Side-chain edits at a nanobody interface with a Bacteroides protein

The surface covered by the binder is mostly helical, with hydrophobic side chains set among polar and charged ones and a short loop alongside. It belongs to a large polyvalent protein-associated domain-containing protein from Bacteroides, and the sequence shown may be a single domain. The binder is a 124-residue nanobody. All structures and outcomes here are computed, so the comparisons reflect predictions and not measured affinities.

Target: MNKMTKNNIAMINREPGFRYRLLSRLQSDCDYYLGNGNRCKKHLWAGDEQEQINLMIELHNSFGPDKKPEWLTMDEILEYRNKMVATT

Starting design: QVQLVESGGGLVQPGGSLRLSCAASGFDLDLYAMGWFRQDPGKEREFVAALSGVLGVTAYADSVKGRFTISRDNAKNTLYLQMNNPKPEDTAVYYCARILTILYYSSVTDPVYWGQGTQVTVSS

Modelled complex:
């Protein structure tokens, strides 16, 4: 288990409020990366496109059906993956 | 609609091996944390093993570490439990489940979906 995976596990094990705020930050980083951030991965919280998306997926899954954030769906996370991780 | 169907249970001798399968439908297995649980009649279910969705992390109950291996085949949308060197105390009904996370709420995990179970009997 690498260092990035260990750090991601620690984040998923935090209290719900922290997890909502982190997920919001991760989304904002993706929006910047795809927009004015010129696809610079150093602006991503995780520092890597695939790691960023994986953390978003795990955080989103950590909320039960009645606790999902209203402002982000799994389909939207997968669309970020499509735009950020696909062929390039 | 989400469905989980376990198979591969049966009678096995101590020291042998058995592989349980859990066919998932209605969702992509590779996005969600999954687990195996087991239950003796009249007792609470017991955690056996779990696999994270995208982080590649596994967890095992101490009683099965080194003997059981959780894995998945994303092309078949199927979760596996390889049971090597089974012991009589491993006799139980085994259930697969989709869980919220491998770590958060591990002491209070409320799996969202369960299979119907498959019986494993380890002869003495």
């Amino acid at each position: 288990m690498n260092k990035m995976t260990k750090n991601n596990i620690a984040m998923i094990n935090r209290e719900p409020g922290f997890r909502y705020r982190l997920l919001s930050r991760l989304q904002s980083d993706c929006d910047y990366y795809l927009g004015n951030g010129n696809r610079c991965k150093k602006h991503l919280w995780a520092g890597d496109e695939q790691e960023q998306i994986n953390l978003m997926i795990e955080l989103h899954n950590s909320f039960g059906p009645d606790k999902k954030p209203e402002w982000l769906t799994m389909d939207e996370i997968l669309e970020y993956r499509n735009k950020m991780v696909a062929t390039t | 609609q989400v469905q989980l169907v376990e198979s591969g249970g049966g009678l096995v001798q101590p020291g042998g091996s058995l592989r349980l399968s859990c066919a998932a439908s209605g969702f992509d297995l590779d996005l969600y944390a999954m687990g195996w649980f087991r239950q003796d009649p009249g007792k609470e279910r017991e955690f056996v093993a779990a696999l994270s969705g995208v982080l590649g992390v596994t967890a095992y109950a101490d009683s099965v570490k080194g003997r059981f291996t959780i894995s998945r085949d994303n092309a078949k949308n199927t979760l596996y439990l390889q049971m090597n060197n089974p012991k009589p105390e491993d006799t139980a009904v085994y259930y697969c489940a989709r869980i919220l996370t491998i770590l958060y709420y591990s002491s209070v995990t409320d799996p969202v979906y369960w299979g119907q179970g498959t019986q494993v009997t380890v002869s003495s």

Numbering is sequential along each chain, with no antibody scheme applied. Initially, the binder's CDR1 lies against target N61 and L78, and its CDR2 covers target N8, I9, N54, I57 and E58. CDR3 reaches target I9 and the loop residue G64. Each trial is made from, and compared with, the working design, meaning the best so far. Edited residues always belong to the binder.

Trial 1. With V54->L in CDR2 and Y104->E in CDR3, the variant scores far below the working design. V54 sits against target N54, I57 and E58 and makes a backbone hydrogen bond to E58, while Y104 only grazes target N13 and S62. The variant has no reliable docked arrangement. Leucine may crowd the valine's site, but the new negative charge could also be responsible.

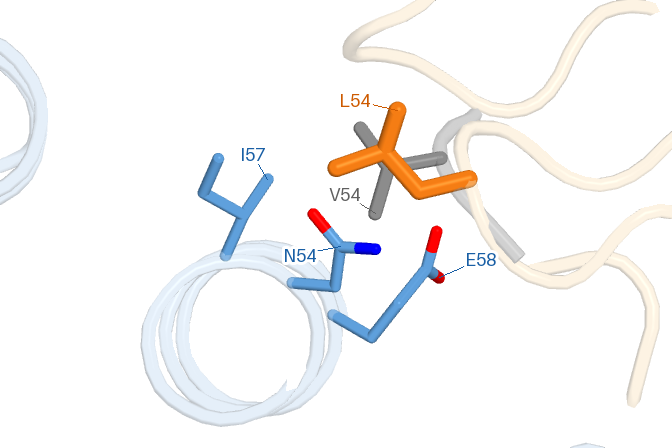
V54->L beside target N54, I57 and E58, with the old side chain in gray, the new one in orange and target residues in blue. Each close-up shows one of several predicted models, with close polar atoms joined by dashes; the text goes by what most predictions agree on, which may be fewer bonds.

Trial 2. Y32->R in CDR1 and L103->R in CDR3 are expected to reduce affinity sharply. Y32 rests on target N61 and L103 on target I9, and after the edits the binder cannot be placed with confidence. Arginine is a poor chemical partner for isoleucine, although the two edits cannot be judged separately.

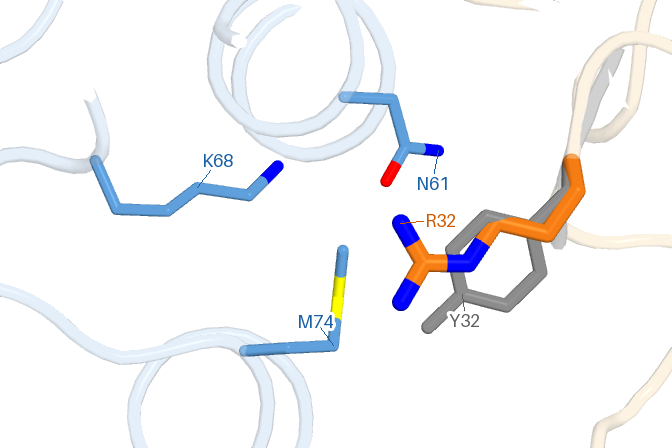
Y32->R, overlaid on the earlier pose, with target N61, K68 and M74.

Trial 3. L31->R alone, in CDR1, makes predicted binding much weaker. The leucine packs against target L78, and its backbone hydrogen-bonds to target N61. With arginine, no dependable complex emerges. This hydrophobic patch probably tolerates a long, charged side chain poorly.

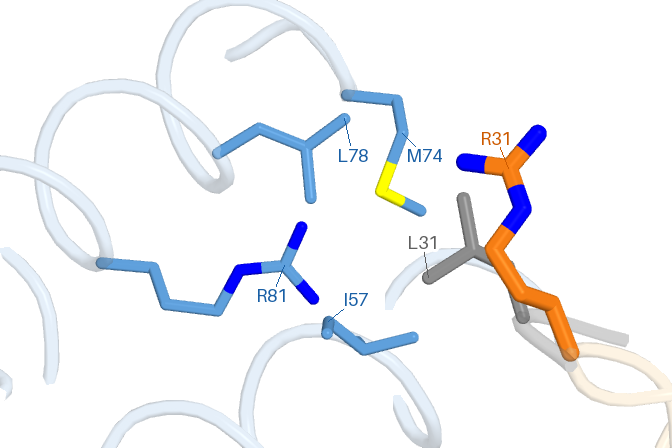
L31->R with target I57, M74, L78 and R81.

Trial 4. The combination of L31->I and L100->F, the latter in CDR3, scores below the working design. I31 keeps the leucine's contacts and adds target M74, while F100 extends from target G64 to P65. Binder Y32 also gains M74, and binder L55 gains target T5. These added contacts do not explain the decline.

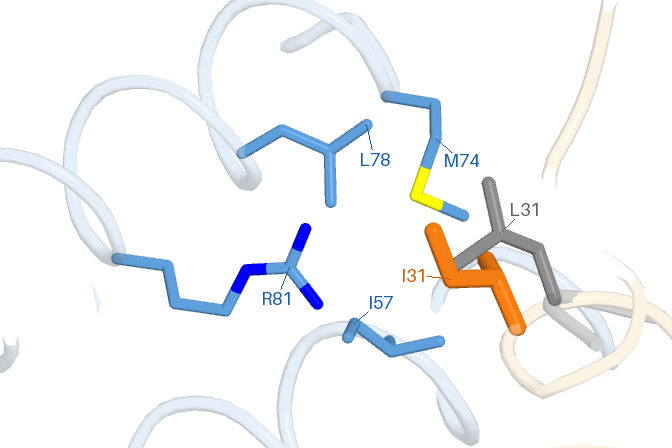
L31->I with target I57, M74, L78 and R81.

Trial 5. Pairing L31->I with V112->L in CDR3 gives stronger predicted binding, and both edits enter the working design. I31 retains the backbone bond to target N61 and now nestles against target I57 and M74 as well as L78. V112 has no consistent partner, whereas the longer leucine reaches target P65. Both edits add nonpolar contact, and neither can be credited alone. The contrast with trial 4 could reflect a benefit from L112, a cost from F100, or both.

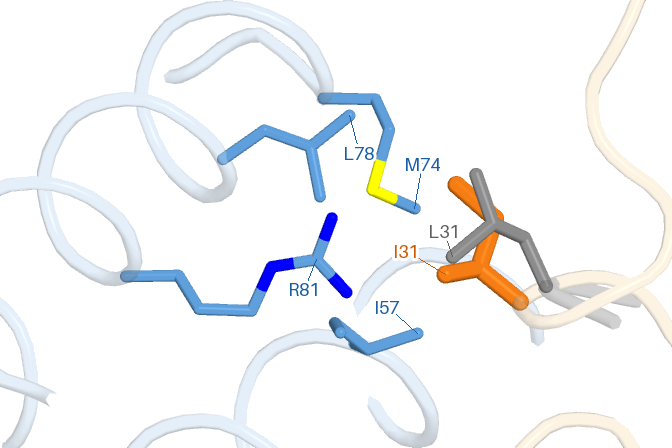
L31->I shown against target I57, M74, L78 and R81.

Trial 6. D30->E in CDR1 with L55->P in CDR2 scores far below the working design. D30 merely brushes target R81, but binder L55 lies against target N8 and E58. The variant's placement is uncertain. Proline removes a backbone NH and restricts the loop next to V54, making it the likelier cause, though it is not tested alone.

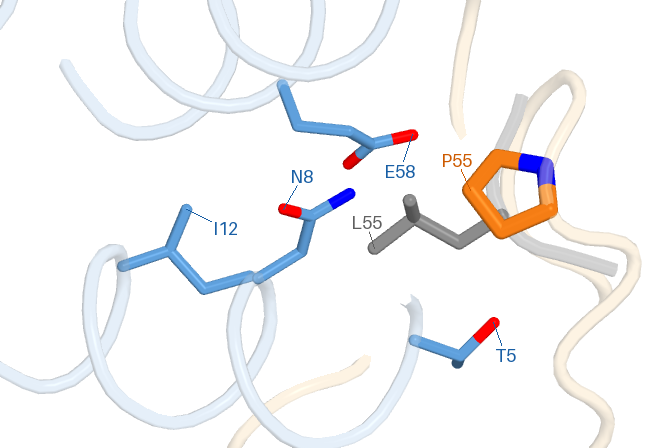
L55->P, overlaid on the earlier pose, with target T5, N8, I12 and E58.

Trial 7. Predicted binding is much weaker with I31->N and V54->H. The original residues both contact target I57, with I31 also covering M74 and L78, and V54 covering N54 and E58. No trustworthy pose remains. Putting polar groups on this partly hydrophobic surface may be costly at either position.

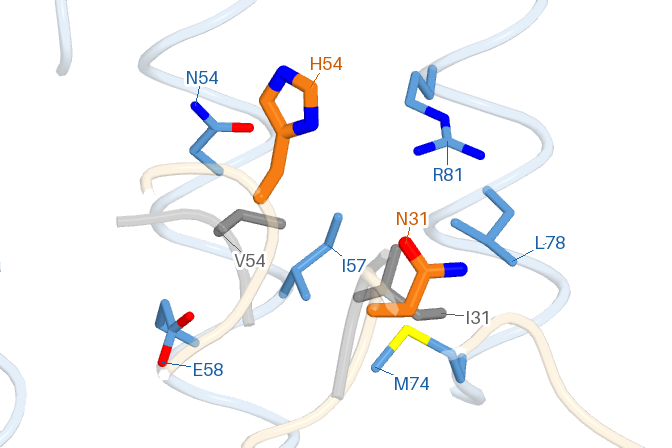
I31->N and V54->H, overlaid on the earlier pose, with target N54, I57, E58, M74 and L78.

Trial 8. Y32->L together with L55->R is expected to reduce affinity greatly. In the working design, Y32 lies on target N61 and M74, and binder L55 on target N8 and E58. Arginine could in principle pair with E58, but the variant yields no credible complex. Loss of the aromatic ring, the added charge, or both may be responsible.

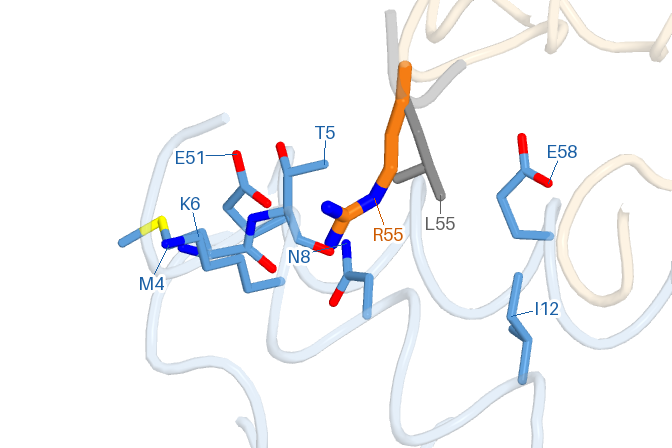
L55->R, overlaid on the earlier pose, with target T5, N8, E51 and E58 among the residues drawn.

Trial 9. The single edit L112->E scores below the working design. Leucine packs against target P65, whereas glutamate hardly reaches it. A carboxylate is poorly matched to proline's nonpolar ring, so this result supports a contribution from the hydrophobic contact gained in trial 5.

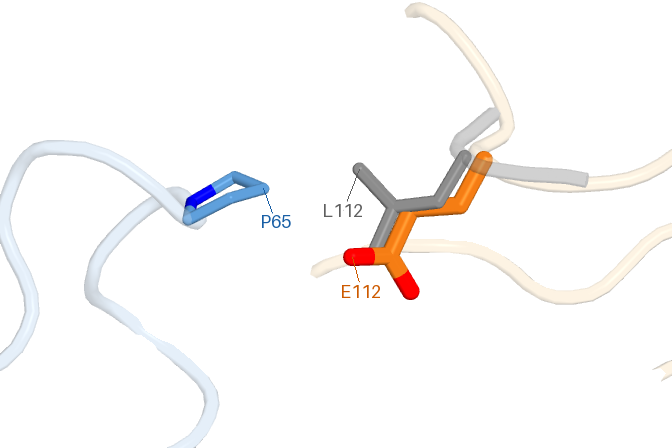
L112->E beside target P65.

Trial 10. Y105->K in CDR3 is expected to enhance affinity and is carried forward. The tyrosine's packing against target N13 gives way to a backbone hydrogen bond with the same residue. Such a bond does not require lysine's charge, so the benefit may come from a shift in how the loop sits.

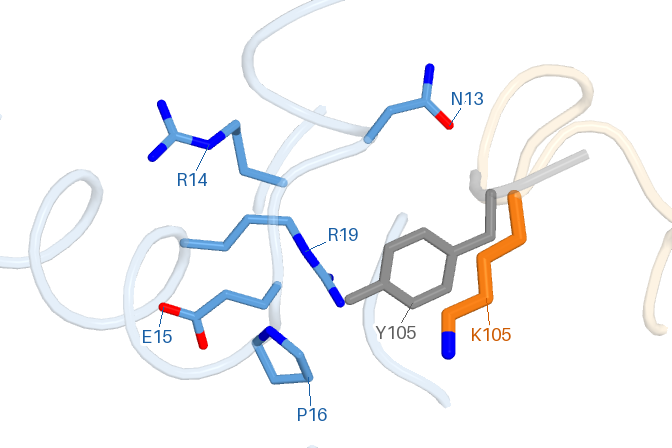
Y105->K with target N13, R14, E15, P16 and R19.

Trial 11. A variant carrying T101->L and L103->S, both in CDR3, scores far below the working design. T101 lightly touches target I12, E58 and S62, and leucine keeps only the marginal I12 contact. L103 covers target I9 and I12 and makes a backbone hydrogen bond to N13, whereas serine holds no stable contact. Losing that hydrophobic cover is a plausible cause, although L101 may contribute.

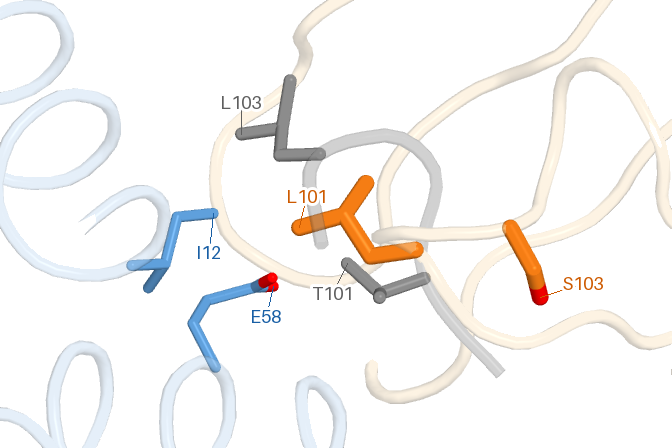
L103->S and T101->L with target I12 and E58, the old binder overlaid on the new pose.

Trial 12. V54->H with L100->S leaves predicted binding much weaker. V54 fits against target N54, I57 and E58, and L100 against target G64, but the variant cannot be docked reliably. All the variants that enlarge V54 fare badly, suggesting limited room there, yet each includes a second edit.

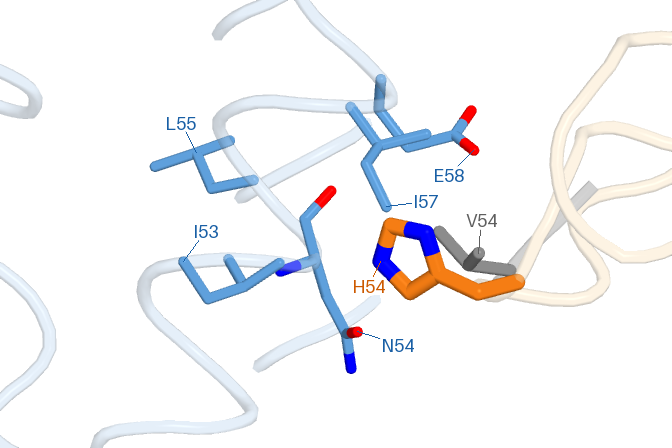
V54->H with target I53, N54, L55, I57 and E58.

Trial 13. A large reduction in affinity is expected from Y32->M and L100->T. Methionine loses the tyrosine's contact with target M74 and only skims N61. Threonine replaces packing on target G64 with glancing contacts to N61 and G64. The broad ring and the longer hydrophobic side chain appear to cover this region better, but their contributions are not separated.

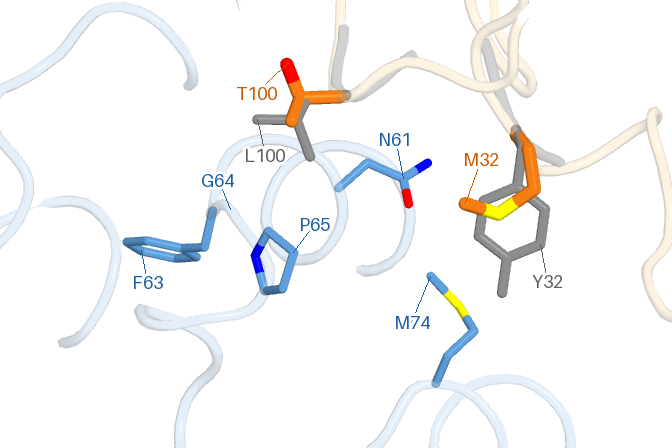
L100->T and Y32->M with target N61, F63, G64, P65 and M74.

Trial 14. On its own, L55->N scores below the working design. Asparagine exchanges the leucine's packing on target N8 and E58 for contact with target M4 and a hydrogen bond to E58. Meanwhile, binder V54 loses its backbone bond to E58. The new polar interaction apparently does not compensate for these losses.

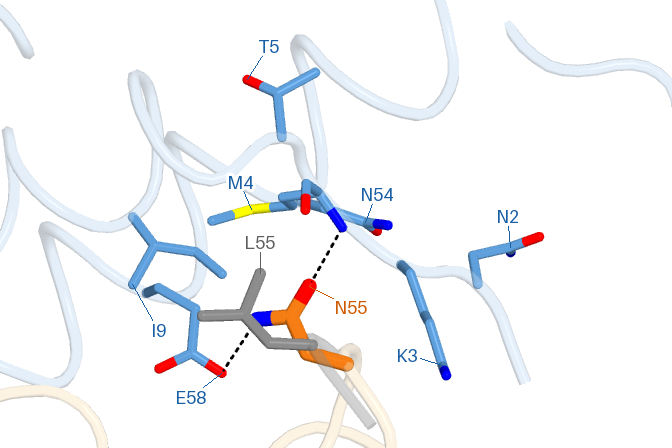
L55->N with target M4, T5, I9, N54 and E58 among the residues drawn.

Trial 15. L100->I and Y104->I leave predicted binding essentially unchanged, and neither is adopted. I100 rests on target G64 as leucine does. Y104, which now packs against and hydrogen-bonds to target R19, becomes an isoleucine in only faint contact with target I12, N13, R19 and S62. The R19 interaction therefore seems dispensable, unless the two edits offset each other.

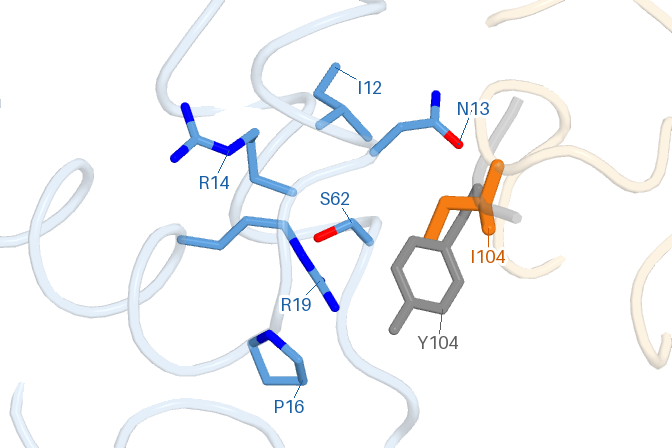
Y104->I with target I12, N13, R14, P16, R19 and S62.

Trial 16. With L100->G and L103->D, the design scores far below the working design. Glycine gives up target G64 and only grazes N61. Aspartate forms no lasting contact, losing both the packing on target I9 and I12 and the backbone bond to N13. Removing nonpolar bulk from these CDR3 sites probably accounts for the drop, in unknown proportions.

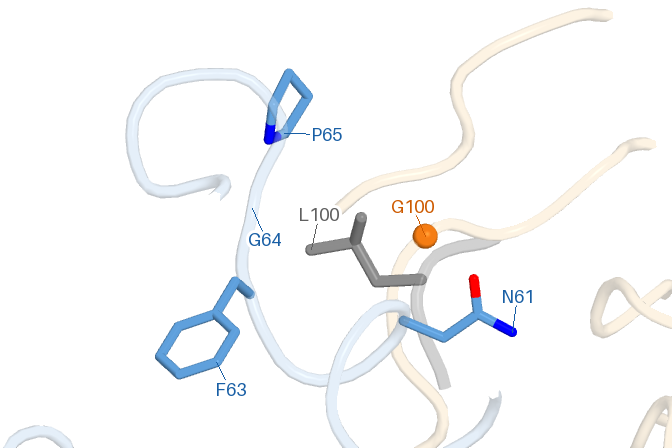
L100->G with target N61, F63, G64 and P65.

Trial 17. L55->Y with L103->F gives stronger predicted binding, and both edits are retained. The tyrosine leaves target N8, keeps E58 and spreads over target T5, I9 and N54. It also hydrogen-bonds to the backbone of the target's own L55. F103 preserves the packing on target I9 and I12, without the backbone bond to N13. Aromatic rings seem to suit the surface around I9, although the gain belongs to the pair.

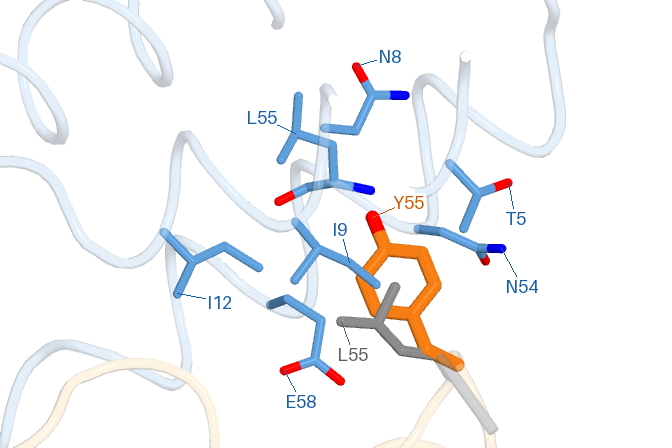
L55->Y with target T5, N8, I9, I12, N54, L55 and E58.

The design from trial 17 is the best overall. It carries L31->I, L55->Y, L103->F, Y105->K and V112->L, scores far above the starting design and has a confidently predicted interface. K105 is not among its principal contacts, so the basis of that edit's benefit remains uncertain.

Final design: QVQLVESGGGLVQPGGSLRLSCAASGFDLDIYAMGWFRQDPGKEREFVAALSGVYGVTAYADSVKGRFTISRDNAKNTLYLQMNNPKPEDTAVYYCARILTIFYKSSVTDPLYWGQGTQVTVSS

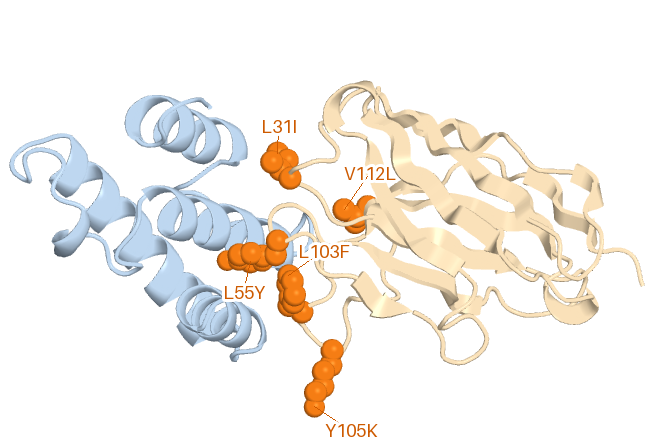
The final complex, with the target in pale blue, the binder in pale orange and side chains that differ from the start as orange spheres.

For this target, the predictions favor hydrophobic cover of the exposed nonpolar patches, supported by backbone hydrogen bonds. In CDR1, they favor isoleucine at 31 against target I57, M74 and L78, with tyrosine at 32 over N61 and M74. In CDR2, they favor a compact valine at 54 and tyrosine at 55, which reaches target T5 and I9. The backbone bonds from binder 31 to target N61, and from binder G53 and V54 to target E58, persist in the best design. In CDR3, the favored residues are phenylalanine or leucine at 103 over target I9 and I12, leucine or isoleucine at 100 over G64, leucine at 112 against P65, and lysine over tyrosine at 105.

Single edits argue most directly against arginine at 31, asparagine at 55 and glutamate at 112. Paired edits give less certain grounds for avoiding larger residues at 54, nonaromatic residues at 32, proline or arginine at 55, and small, polar or charged residues at 100 and 103.